Researcher: The target is cobalamin biosynthesis protein CbiX, from unclassified Candidatus Omnitrophota: MKHFLVVSHGSRSPKTKQEMTALVAKLKEKVRSGQVSYAFLEIESPSIPQAVDNSVKEGAAEIVLVLNFLNPGRHVDEDVPRIVQEAQKKYPKVSFRITQPVGQHSKIVDLFLDMM

The starting nanobody, numbered sequentially along its chain: QVQLVESGGGSVQAGGSLRLSCAASGTTSFLYALGWFRQAPGKEREGVAALSRLDGKTYYADSVKGRFTVSLDNAKNTVYLQMNSLKPEDTALYYCAAGDAVVPTLGNPSEYDYWGQGTQVTVSA

Here is the predicted structure of the unmutated complex.
Amino acid sequence: MKHFLVVSHGSRSPKTKQEMTALVAKLKEKVRSGQVSYAFLEIESPSIPQAVDNSVKEGAAEIVLVLNFLNPGRHVDEDVPRIVQEAQKKYPKVSFRITQPVGQHSKIVDLFLDMM
Amino acid sequence: QVQLVESGGGSVQAGGSLRLSCAASGTTSFLYALGWFRQAPGKEREGVAALSRLDGKTYYADSVKGRFTVSLDNAKNTVYLQMNSLKPEDTALYYCAAGDAVVPTLGNPSEYDYWGQGTQVTVSA
Repeated sequence: MKHFLVVSHGSRSPKTKQEMTALVAKLKEKVRSGQVSYAFLEIESPSIPQAVDNSVKEGAAEIVLVLNFLNPGRHVDEDVPRIVQEAQKKYPKVSFRITQPVGQHSKIVDLFLDMM
Repeated sequence: QVQLVESGGGSVQAGGSLRLSCAASGTTSFLYALGWFRQAPGKEREGVAALSRLDGKTYYADSVKGRFTVSLDNAKNTVYLQMNSLKPEDTALYYCAAGDAVVPTLGNPSEYDYWGQGTQVTVSA
């Protein structure tokens, strides 16, 4: 079973979790198979380790961390991979993937054009 | 955006050696799984060797263990496959592949999103 974790940085604003809840709800409407939830790198819950634990409890065989970041940087390049390496040690039979940040996807140019 | 280009293929007699290169271009820092696959005529593509960019661990098919070595030169963004003690059954089109799985697999080509065009290796008796 495949689980998708939409990962955001986290913030002290309560709007961040509200926005992620809405995004995940829309993704659930369009995903053909698999489960969708969110996780936060910092500040807010669930943390990435907590979300991974929950996904495994729900029977995930594959966990895909979908990075809701515009740009690379220390969090994308170092922090998230480090956390996932620890999760891989804890769950050796689970397949983990980490996407590029959404801002690096080739369709990002089309998105900007649509907004312009 | 990501492109993979293999080189180094050719013809060699059994017992010989070849070194394949896979030059990667584009944004590759998120491609943790680096693999070599091969396909002989009339057969399915099979995993040969793989390497994790995150921890440097390597993985090999039983048929090539002890004979093949996969390695990565981060500075050149190039993956190598050193093939020693080649056998006629190693004859195949060899592909470089890259994907975002944290631990690479040899058994599931669908986990690799980027593929090279392939380089032919022919081993004569």

Modeller: All structures and binding effects here come from computation, not measurement.

Researcher: The first trial is F30L/L54F. The nanobody's F30, in CDR1, rests against target V76, Q100 and P101, and its L54, in CDR2, against target Q85.

Modeller: Predicted binding is sharply reduced. No reliable pose emerges, so the cause is unclear. The starting design remains the incumbent.

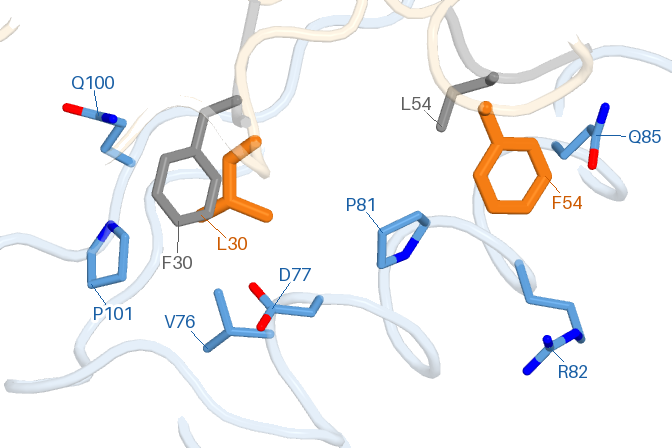
F30L/L54F near target V76, Q85 and Q100, with old side chains gray, new ones orange and target residues blue. These views use one predicted model apiece and draw its polar contacts as dashes; the text goes by what most predictions agree on, which may be fewer bonds.

Researcher: What about L54H/A101V? L54 meets target Q85, while A101 in CDR3 grazes target F96 and R97.

Modeller: This is far inferior by the score, again without a dependable pose. Both trials put a ring at 54, which may fit poorly.

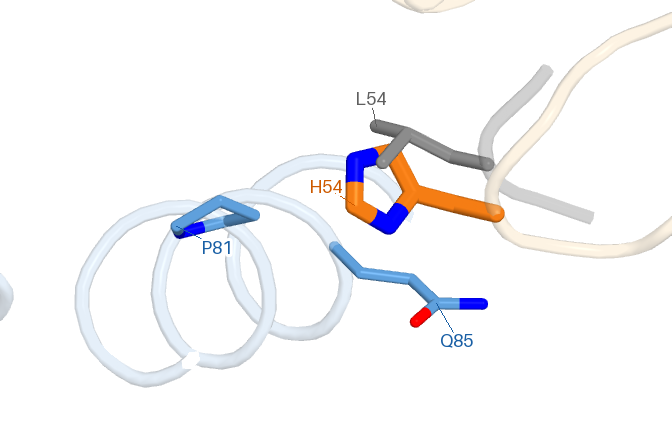
L54H beside target P81 and Q85.

Researcher: And D100G/V102A? D100 salt-bridges target R97 and touches I98; V102 lies against target V84, F96 and I98.

Modeller: The pair is predicted to weaken binding. Backbone hydrogen bonds to the target strand at I98 and F96 survive, and nanobody Y32 gains target P81. However, the salt bridge and most packing at the edited positions disappear, suggesting that backbone pairing needs side-chain support.

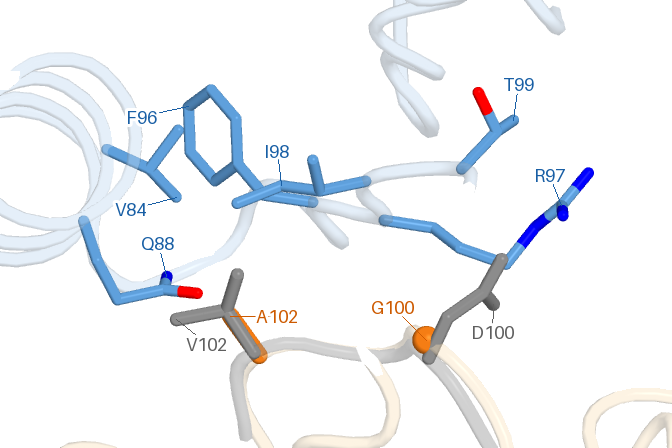
D100G/V102A along target F96, R97 and I98.

Researcher: D100N/A101R changes the salt-bridge partner of target R97 and the alanine that skims F96 and R97.

Modeller: Predicted binding is improved, making this the incumbent. N100 hydrogen-bonds to target R97 and keeps its packing and backbone bond with I98. R101 lies along target S95 and R97, hydrogen-bonding to S95. That added reach may outweigh the lost salt bridge, though neither edit is isolated.

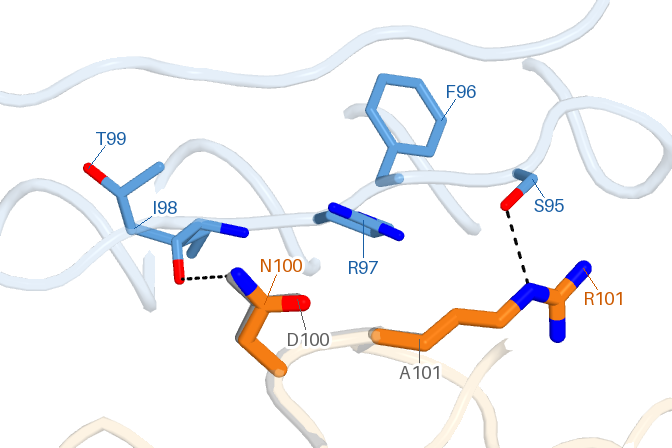
D100N/A101R beside target S95, R97 and I98.

Researcher: How does N100T/R101T fare? Those residues now engage target S95, R97 and I98.

Modeller: It is inferior by the score. T100 still hydrogen-bonds to target R97 but loses I98, and T101 only brushes the strand. Short, branched side chains probably cover it less well.

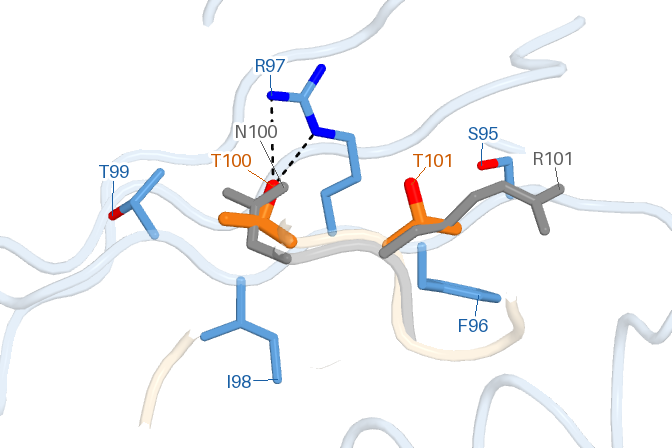
N100T/R101T along target S95 to T99.

Researcher: Consider S52A/D55S in CDR2. S52 has no lasting target contact, and D55 just grazes target Q85.

Modeller: This is predicted to strengthen binding, and the incumbent now carries both edits alongside D100N/A101R. A52 and S55 make no new contacts, so the interface offers no direct explanation.

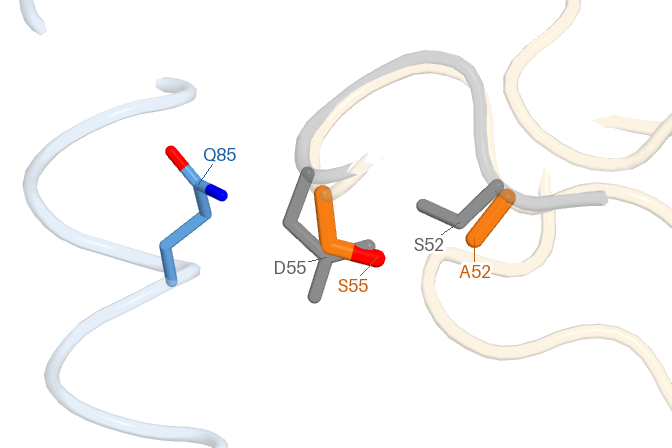
S52A/D55S near target Q85.

Researcher: What of S55D/R101S? S55 skims target Q85, and R101 holds target S95 and R97.

Modeller: Predicted binding is reduced. The restored D55 also only skims Q85, while S101 loses the hydrogen bond and packing. Serine is probably too short, although the reversion may contribute.

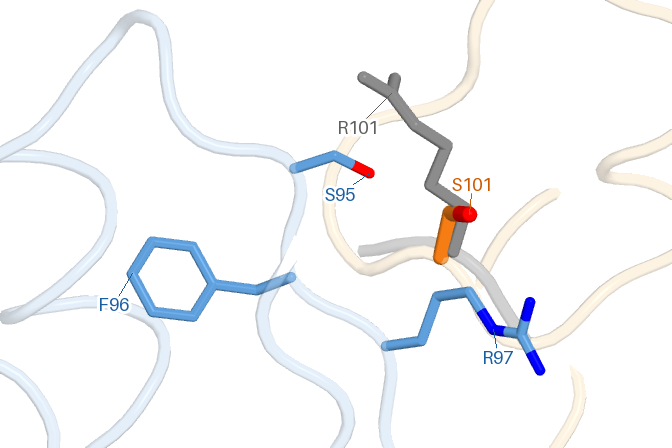
R101S beside target S95, F96 and R97.

Researcher: Take L54Q/R101F. In the incumbent, L54 sits on target P81 and its backbone hydrogen-bonds to target Q85. R101 bonds to target S95.

Modeller: The result is far inferior by the score. Q54 touches both helix residues and bonds to the backbone of target P81. F101 keeps only target R97, and N100 loses its packing on target I98. Phenylalanine's lack of a side-chain donor for S95 may be part of the cost.

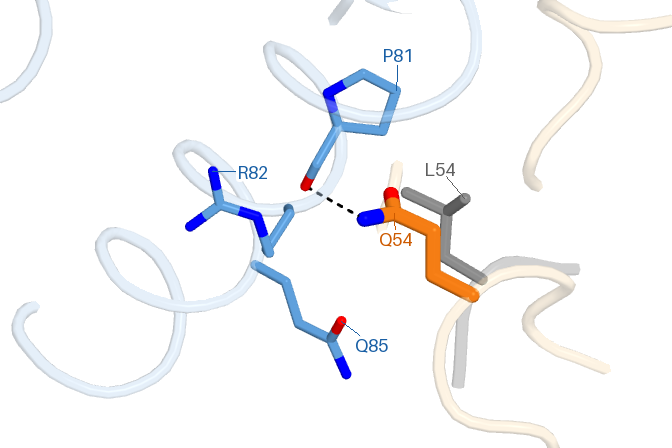
L54Q beside target P81, R82 and Q85.

Researcher: And A33S/R101P? A33 in CDR1 makes no consistent contact; R101 spans target S95 and R97.

Modeller: These edits are predicted to weaken binding. S33 stays out of contact, and P101 retains only R97. Losing S95 is again a plausible cause.

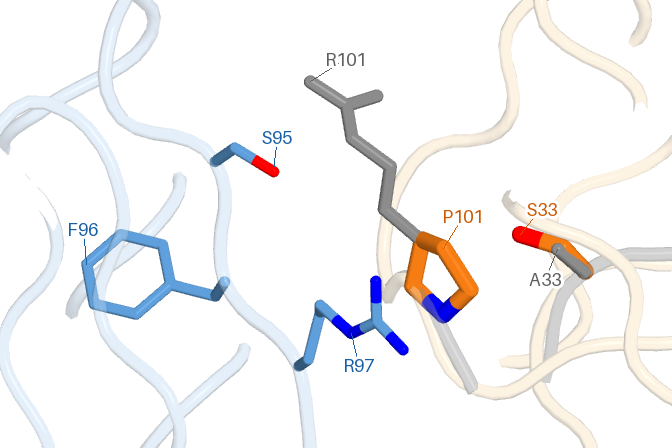
A33S/R101P with target S95, F96 and R97.

Researcher: T27H/Y32E alters CDR1, where T27 brushes target Q104 and Y32 leans on target I98.

Modeller: Predicted binding is greatly reduced. H27 gains a hydrogen bond to Q104, but E32 loses contact. Nanobody L54 also loses its bond to target Q85, and R101 its packing on target S95. A carboxylate is probably a poor substitute for a ring against isoleucine.

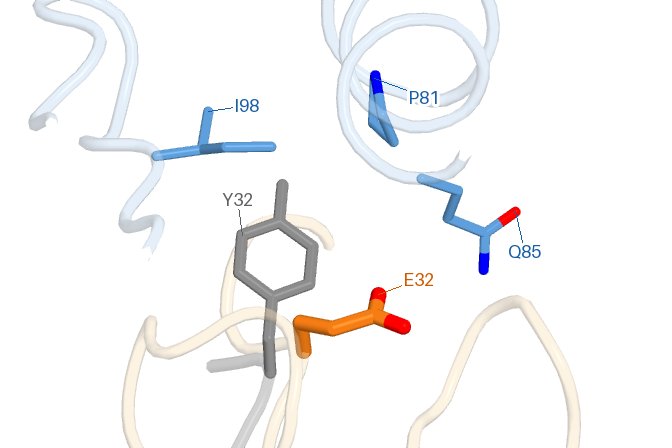
Y32E near target P81, Q85 and I98.

Researcher: What happens with S55K/N100E? S55 hardly meets target Q85, while N100 engages target R97 and I98.

Modeller: By the score, it is much inferior. E100 forms a salt bridge with R97 and packs against target I98 and T99. K55 reaches Q85 but approaches target K89, so repulsion between the lysines may contribute. The salt bridge does not rescue the pair.

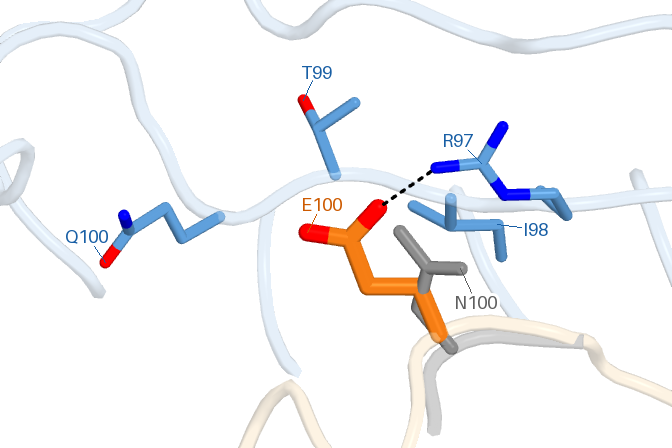
N100E beside target R97, I98 and T99.

Researcher: How about F30P/L54P? F30 now rests on target Q100, and L54 on target P81.

Modeller: This is predicted to weaken binding severely, and no trustworthy pose results. Proline restricts the backbone and removes its NH donor, so either loop could be distorted.

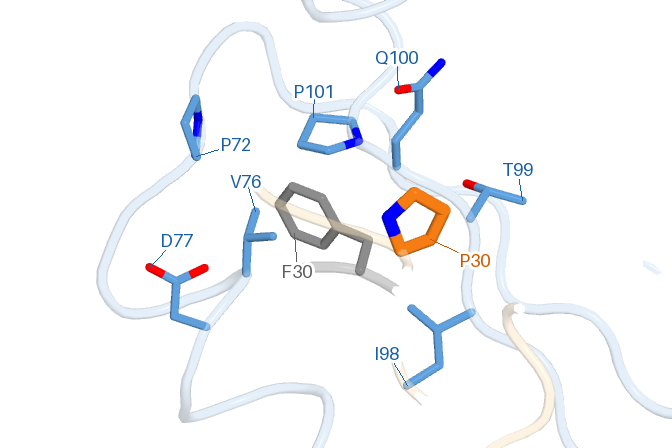
F30P near target V76, Q100 and P101.

Researcher: L54I/V102L keeps both positions hydrophobic. L54 contacts target P81 and Q85; V102 currently packs against target F96 and I98.

Modeller: It is inferior by the score. I54 touches Q85 but loses P81 and the hydrogen bond. L102 keeps F96 and reaches target V84 and Q88 while giving up I98. Shape seems to matter as well as hydrophobicity.

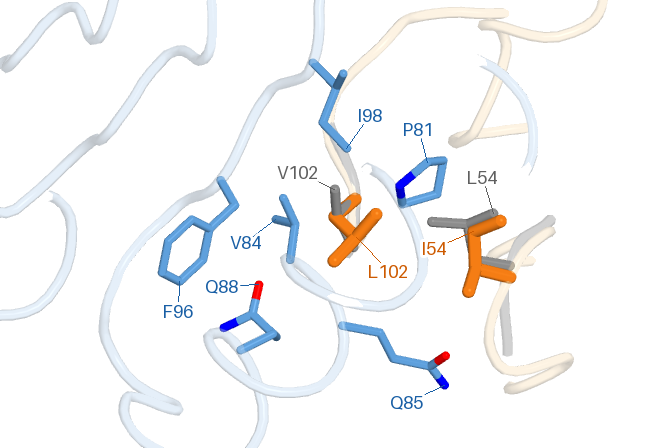
L54I/V102L among target P81, V84, Q85, F96 and I98.

Researcher: And L54R/D113L? L54 sits against target P81 and Q85, and D113 in CDR3 salt-bridges target R97.

Modeller: Predicted binding is reduced. R54 retains P81 and hydrogen-bonds to Q85, whereas L113 has no stable contact. Removing the charge partner of R97 is a likely cost.

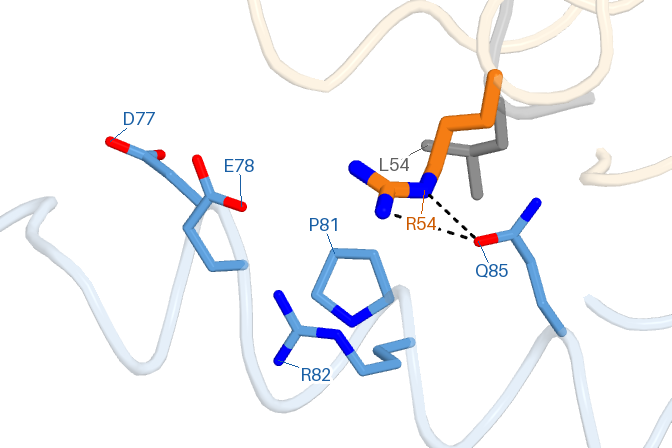
L54R near target E78, P81 and Q85.

Researcher: What about R101K/V103F? R101 holds target S95 and R97, and V103 rests on target Q88.

Modeller: The pair is predicted to weaken binding substantially. K101 keeps R97 but loses S95. F103 still meets Q88, and nanobody V102 gains target V84. Positive charge alone may not replace arginine's broad hydrogen-bonding tip, though the bulkier F103 could also be responsible.

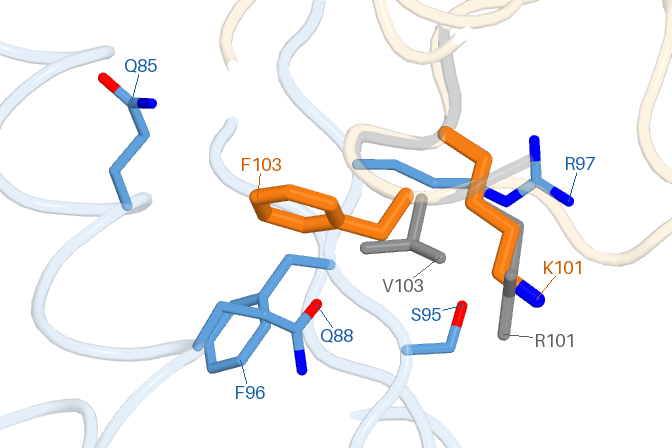
R101K/V103F beside target Q88, S95 and R97.

Researcher: Consider L54F/V103G. Both old residues touch the target helix, L54 at P81 and Q85, V103 at Q88.

Modeller: This is far inferior by the score, with no credible pose. That echoes the earlier rings at 54, but glycine also removes the side chain facing Q88, so the cause stays uncertain.

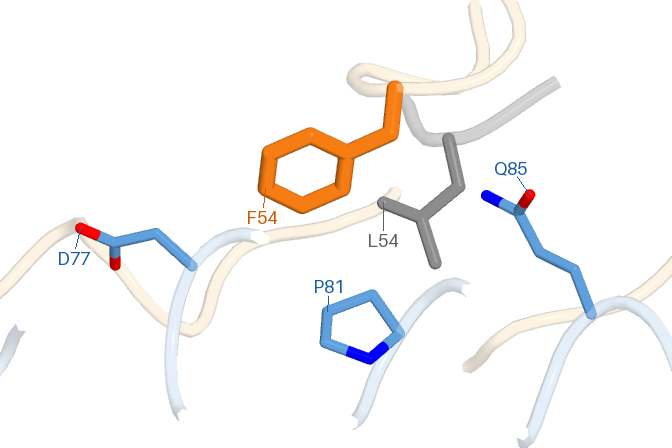
L54F near target D77, P81 and Q85.

Researcher: How does L54T/N100Y compare? L54 covers target P81, and N100 bonds to target R97 and I98.

Modeller: Predicted binding is sharply reduced. T54 only brushes target P81 and Q85, and Y100 retains just the backbone bond to I98. Threonine may be too short and tyrosine too bulky.

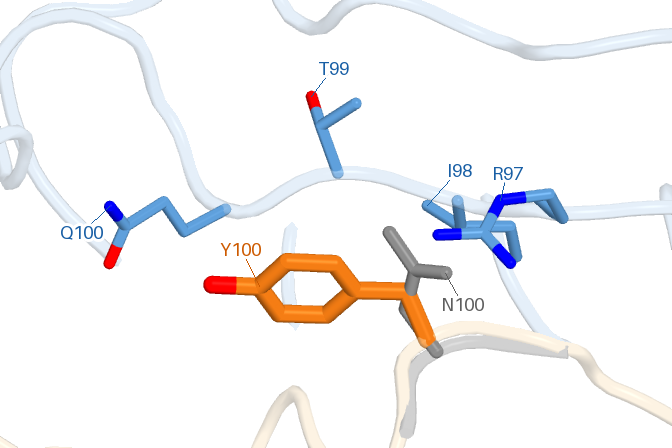
L54T/N100Y's tyrosine beside target R97, I98 and T99.

Researcher: And T27N/F30H? T27 grazes target Q104, while F30 lies against target Q100.

Modeller: Predicted binding is essentially unchanged, so the incumbent stays. N27 still grazes Q104, and H30 packs against Q100, suggesting that another flat ring can serve there.

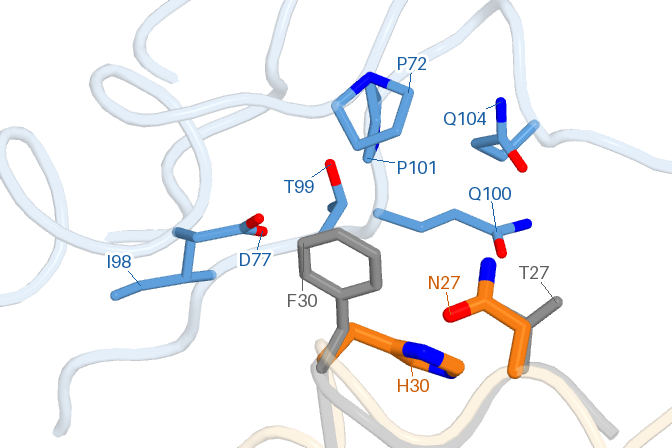
T27N/F30H near target Q100, P101 and Q104.

Researcher: Which design is best overall?

Modeller: The one carrying S52A/D55S/D100N/A101R. It is far superior to the start by the score, with moderate confidence in its predicted interface. Its sequence: QVQLVESGGGSVQAGGSLRLSCAASGTTSFLYALGWFRQAPGKEREGVAALARLSGKTYYADSVKGRFTVSLDNAKNTVYLQMNSLKPEDTALYYCAAGNRVVPTLGNPSEYDYWGQGTQVTVSA

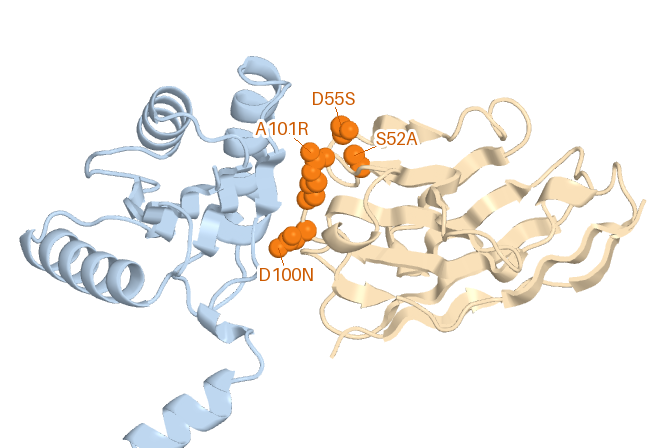
The final complex, with the target pale blue, the nanobody pale orange and changed side chains as orange spheres.

Researcher: What does this target want from a binder?

Modeller: The predictions favor a CDR3 that pairs with the target strand, bonding through the backbones of nanobody 100 and 102 to target I98 and F96. They favor asparagine at 100 and aspartate at 113 to engage target R97, arginine at 101 to reach target S95, and compact valines at 102 and 103 against target F96, I98 and Q88.

Around that core, they favor tyrosine at 32 on target I98, leucine at 54 on target P81, and phenylalanine or histidine at 30 on target Q100. Alanine at 52 and serine at 55 are favored together for unclear reasons.

They disfavor rings at 54, prolines at the contact positions tried, glutamate at 32, lysine at 55 near target K89, and replacements for R101 that lose target S95. Because every trial pairs two edits, each single-position preference remains an inference.